User: Which surface does this nanobody cover on its target, an ArnR1-like winged helix-turn-helix domain-containing protein from Sulfolobaceae?

Target: MLSELKEKILSIINSYNRPVLFKDIKDQLNISTDALKRELNDLIKEGLIKKEKGRYALTEAGKKSLQR

Starting nanobody: QVKLEESGGGSVQTGGSLRLTCAASGRTLLIVLLGWFRQAPGKEREFVSGIHRFSGKTGYADSVKGRFTISRDNAKNTVDLQMNSLKPEDTAIYYCAAAQKMGPLSAEEVYGYWGQGTQVTVSS

The predicted pose of the binder on its target:
């Protein structure tokens, strides 16, 4: 079960329909840089997002988690 | 598969107030923008106000700044428009709109889901 904050992060990444920068996500949330870094690392470890060339995108598992 | 239902419309005299509520149901997880648009008889639909669902940042059409206030309650999946100091030119059908795509709050084409509208009539 994903936390409310993790679900918000996934929805934000999904809304751009392209890989996004850390800043793109942070600007839509009212949390610290360290808190967002921790959440993004957790989401990577969970296989729901991936990071390539400094940008974040949903994996197929991440997209599926938003369809329920 | 998002449904939007507006409520709170009606008739008031010039200077009066009304509060519109839009309730979102269905697959609301992906909504990132919420907005209100309006259409008066014989005119094109126009942006009134919008809000970023998570950050809470707002935008307003110049014609309503200082008189209208948008707010949202993410727990209830609602967005409200408090309309004060109403004028006859505010008479219109008001539509709630929702977007799953990030974009300018005022860009009608960004919003993929629309309510049926609620009538607001402001008499002299």
């Amino acid at each position: 079960m994903l936390s409310e904050l993790k679900e918000k992060i996934l929805s934000i990444i999904n809304s751009y329909n392209r890989p996004v920068l850390f800043k793109d996500i942070k600007d839509q949330l009212n949390i610290s840089t360290d808190a967002l870094k921790r959440e993004l690392n957790d989401l990577i470890k969970e296989g729901l997002i991936k990071k390539e060339k400094g940008r974040y995108a949903l994996t197929e598992a991440g997209k599926k988690s938003l369809q329920r | 598969q998002v449904k939007l239902e507006e409520s709170g419309g009606g008739s008031v005299q010039t200077g009066g107030s009304l509060r519109l509520t839009c309730a979102a149901s269905g697959r609301t997880l992906l909504i990132v923008l919420l907005g209100w648009f309006r259409q008066a008889p014989g005119k094109e639909r126009e942006f009134v106000s919008g809000i970023h669902r998570f950050s809470g940042k707002t935008g307003y059409a110049d014609s309503v700044k200082g008189r209208f206030t948008i707010s949202r309650d993410n727990a209830k999946n609602t967005v409200d428009l408090q309309m004060n100091s109403l004028k006859p030119e505010d008479t219109a059908i008001y539509y709630c709109a929702a977007a799953q795509k990030m974009g300018p709050l005022s860009a009608e084409e960004v919003y993929g889901y629309w309510g049926q509208g609620t009538q607001v009539t402001v008499s002299s």

Advisor: It covers a helical face from target E7 to Y16, a helix end and loop around Q28, and the C-terminal stretch from L66 to R68. Numbering runs sequentially along each chain, with no antibody scheme. Every structure and binding effect here is computed, not measured.

User: Binder M102, in CDR3, touches target Y16 and Q28 and shares a backbone hydrogen bond with S15. Following M102->A, how does binding compare with the start?

Advisor: It is predicted to be worse. Alanine keeps the bond and touches target S15 and Y16, but loses Q28, probably for lack of reach. The start remains the working design.

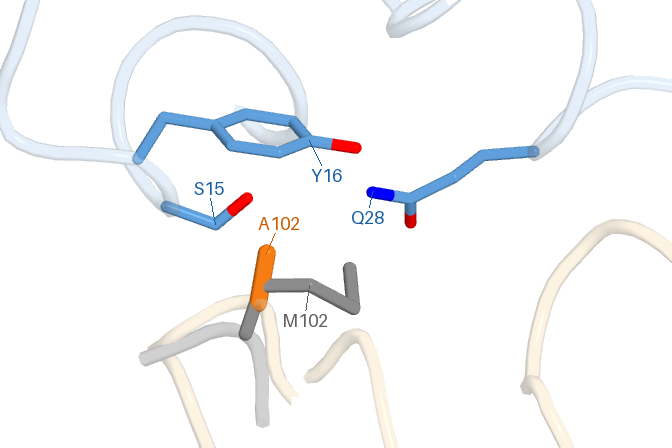
M102->A, with the old side chain gray, the new one orange, and target S15, Y16 and Q28 blue. Only one of the repeated predictions is pictured each time, with dashes for its possible hydrogen bonds; some don't hold up in repeat predictions, and the text doesn't count them.

User: Binder S55, in CDR2, rests against target Q28, their backbones hydrogen-bonded. Does S55->F make the binder less sticky?

Advisor: Yes, far less in the prediction. Phenylalanine cannot be placed reliably, so crowding by its ring is only a guess.

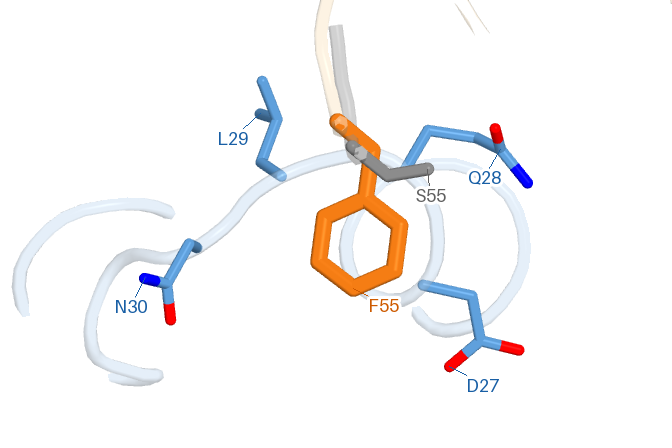
S55->F beside target D27, Q28, L29 and N30.

User: What's the verdict on M102->V, replacing the methionine that meets target S15, Y16 and Q28?

Advisor: Unfavorable: weaker predicted binding. Its modelled placement is uncertain, so contacts cannot explain the loss.

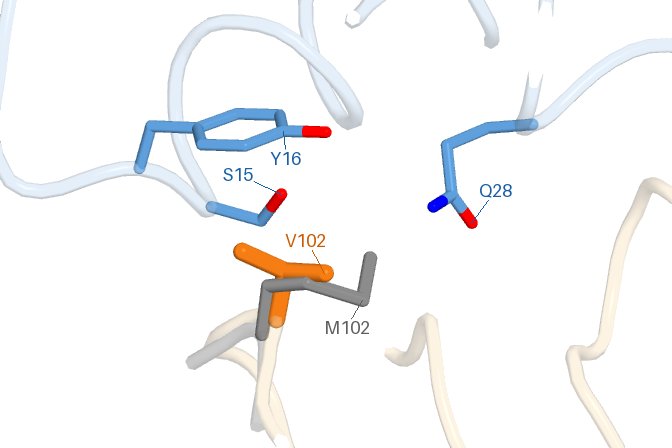
M102->V beside target S15, Y16 and Q28.

User: Does binding survive S55->R intact, given serine's contact with target Q28?

Advisor: No, it is expected to weaken. Arginine touches target Q28 and bonds to the D27 backbone instead. Restraining such a long, flexible chain may cost more than it returns.

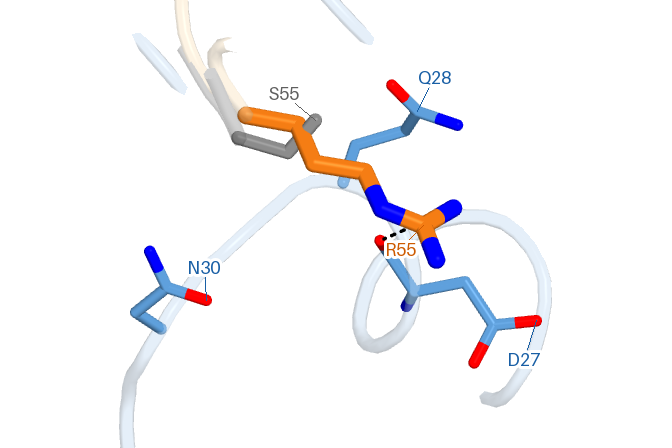
S55->R beside target D27, Q28 and N30.

User: Binder V32, in CDR1, lies against target S15. Would V32->L hold more firmly?

Advisor: No, far less firmly, by computation. No dependable arrangement emerges for leucine, which may be too long here.

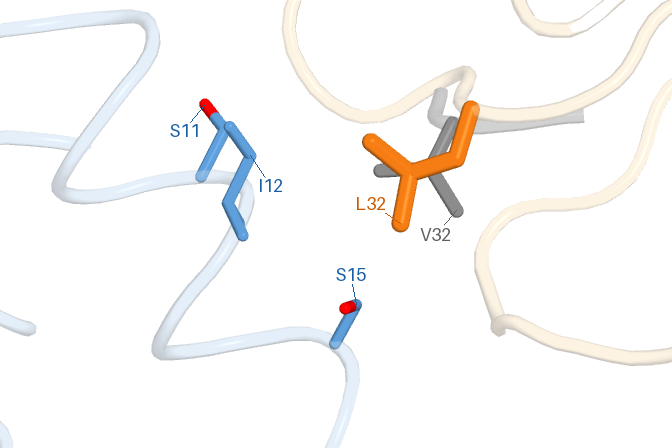
V32->L beside target S11, I12 and S15.

User: Binder R27, in CDR1, bonds to the backbones of target L66 and Q67 and leans on Q67. How does R27->Y compare?

Advisor: It is predicted to bind better, and this candidate becomes the working design. Tyrosine keeps the bond to target L66 and lies against L66 and R68. Its ring probably adds a broad packing surface while preserving a polar anchor.

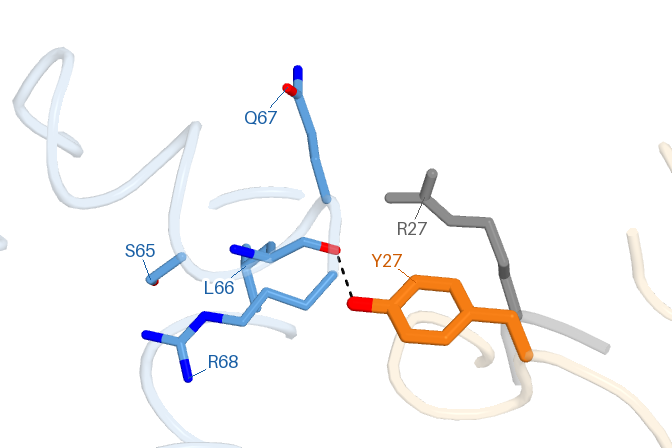
R27->Y beside target L66, Q67 and R68.

User: Binder M102 now lies against target S15, Y16 and Q28. Is this design less sticky with M102->A?

Advisor: Yes, much less, as modelled. Alanine retains target S15 and Y16 but misses Q28, and binder H52 loses its hydrogen bond to Q28 too. Methionine may hold that glutamine in position.

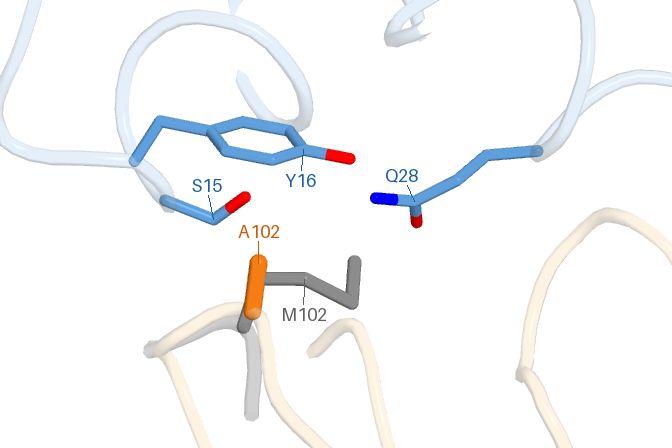
M102->A with target S15, Y16 and Q28.

User: What's the verdict on S55->N, where serine pairs with the backbone of target Q28?

Advisor: Favorable: stronger predicted binding, so N55 joins Y27 in the working design. Asparagine touches target Q28 and bonds to the D27 backbone, while its own backbone bonds to N30. Binder K57 loses its bond to target D27. A short amide may reach that backbone at less cost than arginine does.

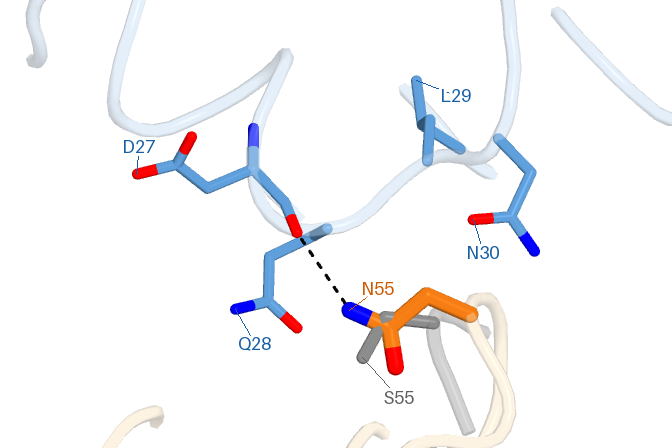
S55->N with target D27, Q28, L29 and N30.

User: Binder Y27 bonds to target L66 and covers L66 and R68. Does binding survive Y27->L intact?

Advisor: No, computed binding weakens. Leucine only grazes target L66 and Q67, and binder L30 loses target S11. Hydrophobicity alone seems a poor substitute for a ring with a hydroxyl.

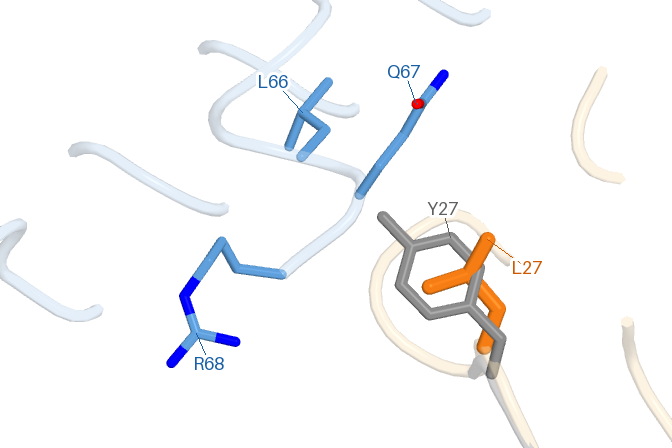
Y27->L with target L66, Q67 and R68.

User: With N55 present, would M102->A grip more firmly than the methionine spanning target S15, Y16 and Q28?

Advisor: No, the predicted grip is far weaker. The backbone bond stays, but target Q28 again loses both this contact and its bond with binder H52, suggesting that the side chain's reach matters.

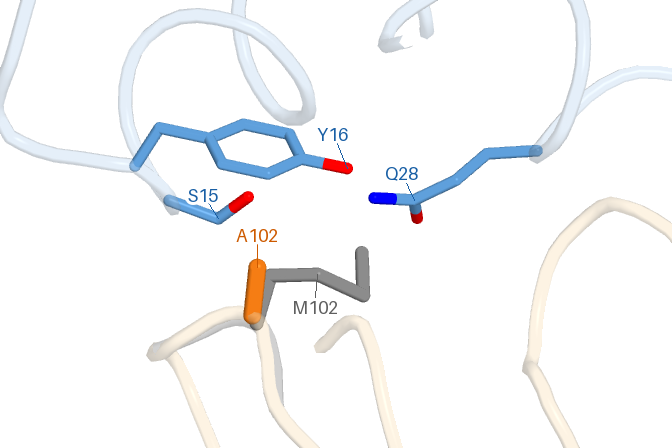
M102->A near target S15, Y16 and Q28.

User: Binder H52, in CDR2, hydrogen-bonds to target Q28. How does H52->M compare with the working design?

Advisor: It is predicted to bind worse. Methionine hardly meets target Q28, and probably cannot replace histidine's ring nitrogens as a partner for the amide.

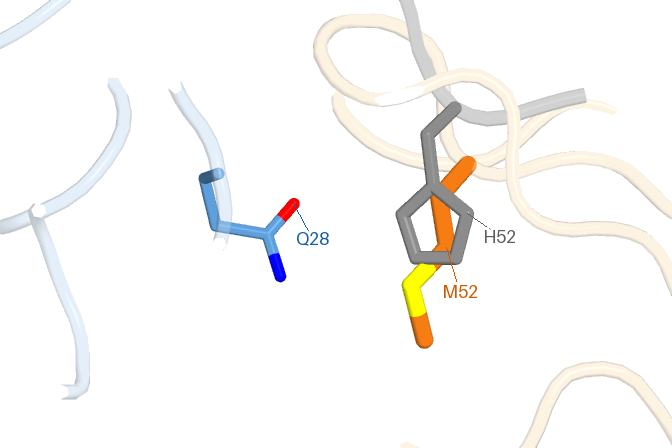
H52->M near target Q28.

User: Binder L34, in CDR1, has no consistent contact with the target. Does L34->E make the binder less sticky?

Advisor: No, it is predicted to be stickier, and E34 is carried forward with Y27 and N55. Glutamate makes no lasting contact either, so contacts do not explain the gain. An effect on charge or loop shape is possible.

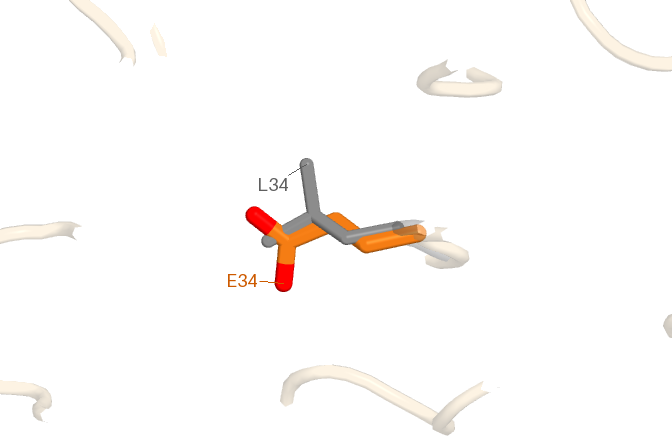
L34->E, with no target residue close enough to draw.

User: What's the verdict on Y27->E, replacing the ring against target L66 and R68?

Advisor: Unfavorable: weaker computed binding. Glutamate just brushes target R68, and binder L30 loses target S11, although binder N55 gains a backbone bond with target Q28. Opposite charge near R68 apparently cannot repay the lost packing and bond to L66.

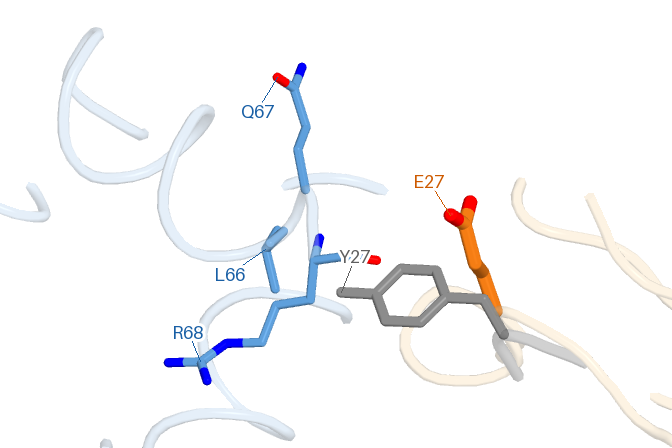
Y27->E near target L66, Q67 and R68.

User: Binder L30, in CDR1, touches target S11 and L66. Does binding survive L30->G intact?

Advisor: No, it is expected to weaken. Glycine scarcely reaches target S11 and loses L66, probably because no side chain remains to bridge them.

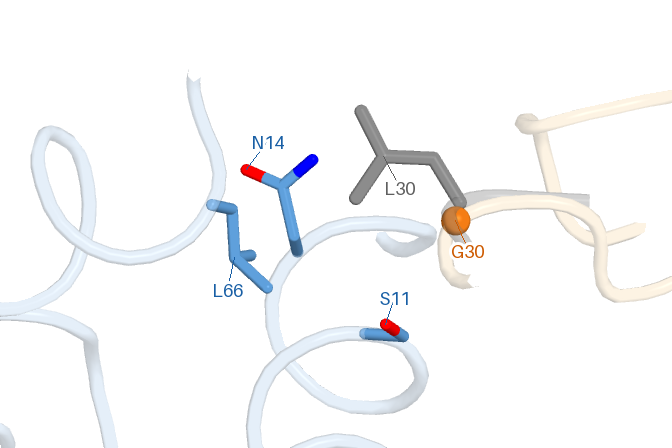
L30->G near target S11, N14 and L66.

User: Binder N55 bonds to the target D27 backbone and touches Q28. Would N55->Y hold more firmly?

Advisor: No, far less firmly in the prediction. Tyrosine touches target Q28 and N30 and bonds to both through its backbone, but loses D27. The added contacts may not offset that loss and the cost of fitting a ring.

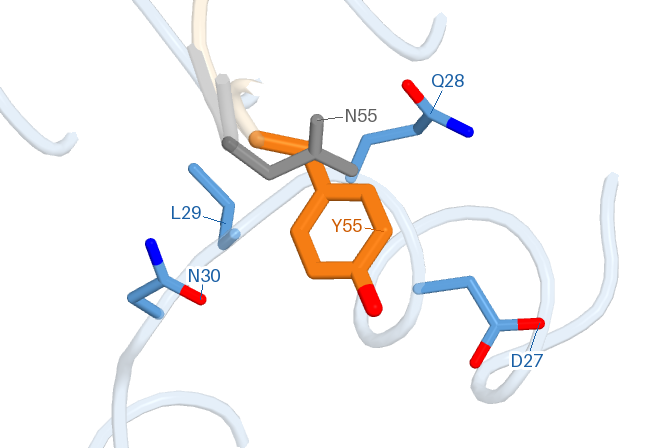
N55->Y near target D27, Q28, L29 and N30.

User: How does binding compare after L30->Y, replacing the leucine between target S11 and L66?

Advisor: It is predicted to be far worse. Tyrosine only skims target S11, and binder L29 also loses target L66. The larger ring may displace this stretch of CDR1.

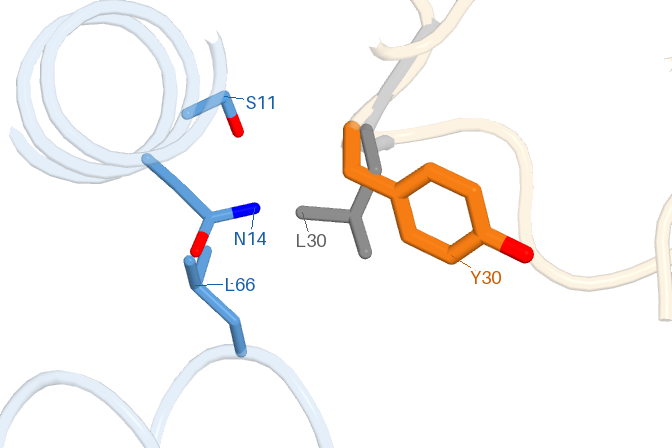
L30->Y beside target S11, N14 and L66.

User: Does N55->T, replacing the asparagine against target D27 and Q28, make the binder less sticky?

Advisor: Yes, much less, by computation. Threonine touches target Q28 and L29 but lacks the D27 bond. Binder Y27 switches its bond from target L66 to E7, while binder L29 and L30 lose target L66 and S11 respectively. This replacement may shift how the whole binder sits.

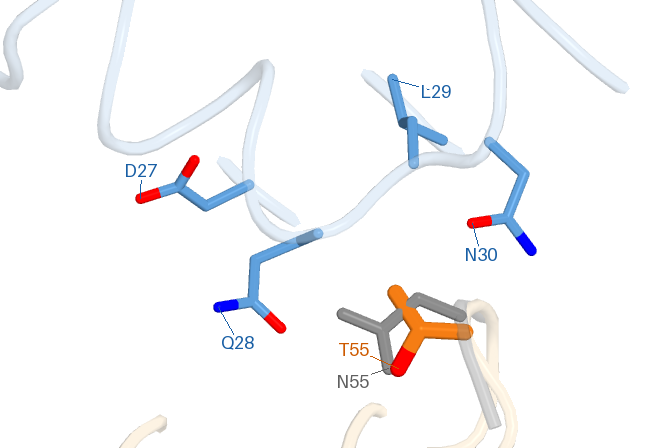
N55->T beside target D27, Q28, L29 and N30.

User: Binder V32 still rests on target S15. What's the verdict on V32->L in this working design?

Advisor: Unfavorable: weaker predicted binding. Leucine reaches target S11 and I12 as well as S15, so lost contact is not the explanation. The extra bulk may fit awkwardly against the helix.

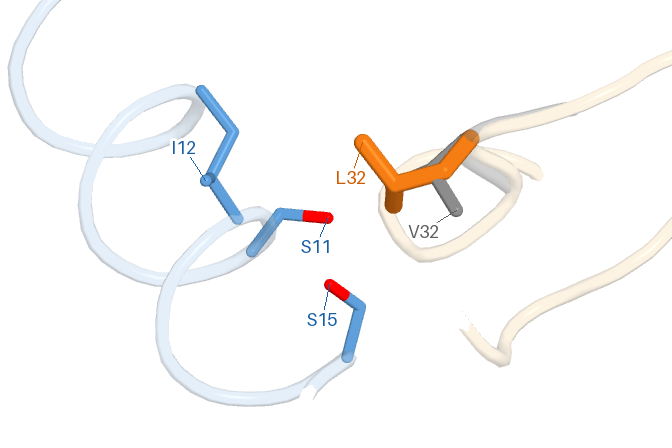
V32->L with target S11, I12 and S15.

User: Does binding survive L30->Q intact, given leucine's contacts with target S11 and L66?

Advisor: No, modelled binding weakens. Glutamine touches target L66 and bonds to its backbone, but leaves S11. Binder L29 also loses target L66, and binder F54 loses target S11. The new bond seems worth less than the packing it disturbs.

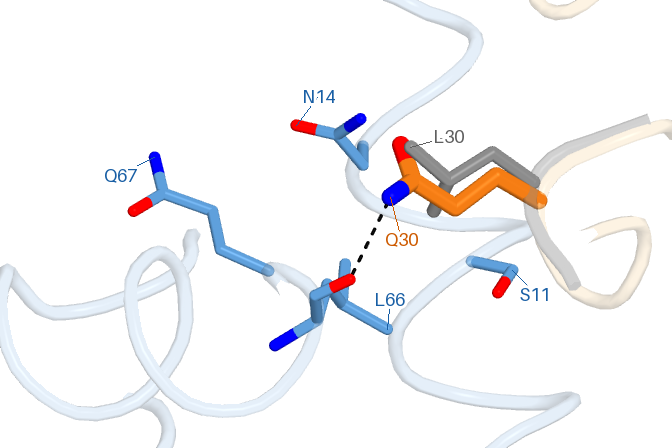
L30->Q with target S11, N14, L66 and Q67.

User: Which candidate is best overall?

Advisor: The one carrying R27->Y/L34->E/S55->N. It is predicted to bind far better than the start, with a confidently modelled interface.

Its sequence: QVKLEESGGGSVQTGGSLRLTCAASGYTLLIVLEGWFRQAPGKEREFVSGIHRFNGKTGYADSVKGRFTISRDNAKNTVDLQMNSLKPEDTAIYYCAAAQKMGPLSAEEVYGYWGQGTQVTVSS

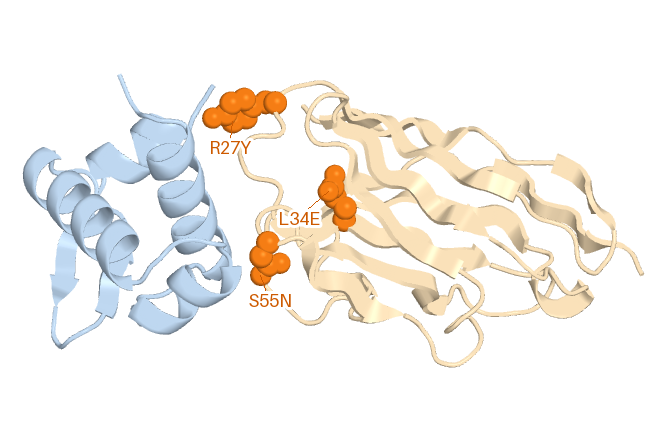
The final complex, target pale blue and binder pale orange, with side chains that differ from the start as orange spheres.

User: What does this target want from a binder?

Advisor: The predictions favor side chains that pack while hydrogen-bonding to the target's backbone: tyrosine at binder position 27 for target L66, and asparagine at 55 for target D27. Around target Q28, they favor methionine's reach at binder 102 and histidine's polar ring at 52. Along the helix from target E7 to Y16, they favor leucine at binder 30 and compact valine at 32. Binder L29 and F54 also cover that helix, though no candidate varies them. Glutamate at binder 34 is favored for unclear reasons.

On the binder, the predictions argue against shortening 102, enlarging 32, methionine at 52, leucine or glutamate at 27, and glycine, tyrosine or glutamine at 30. At 55 they disfavor arginine, and especially threonine, phenylalanine and tyrosine.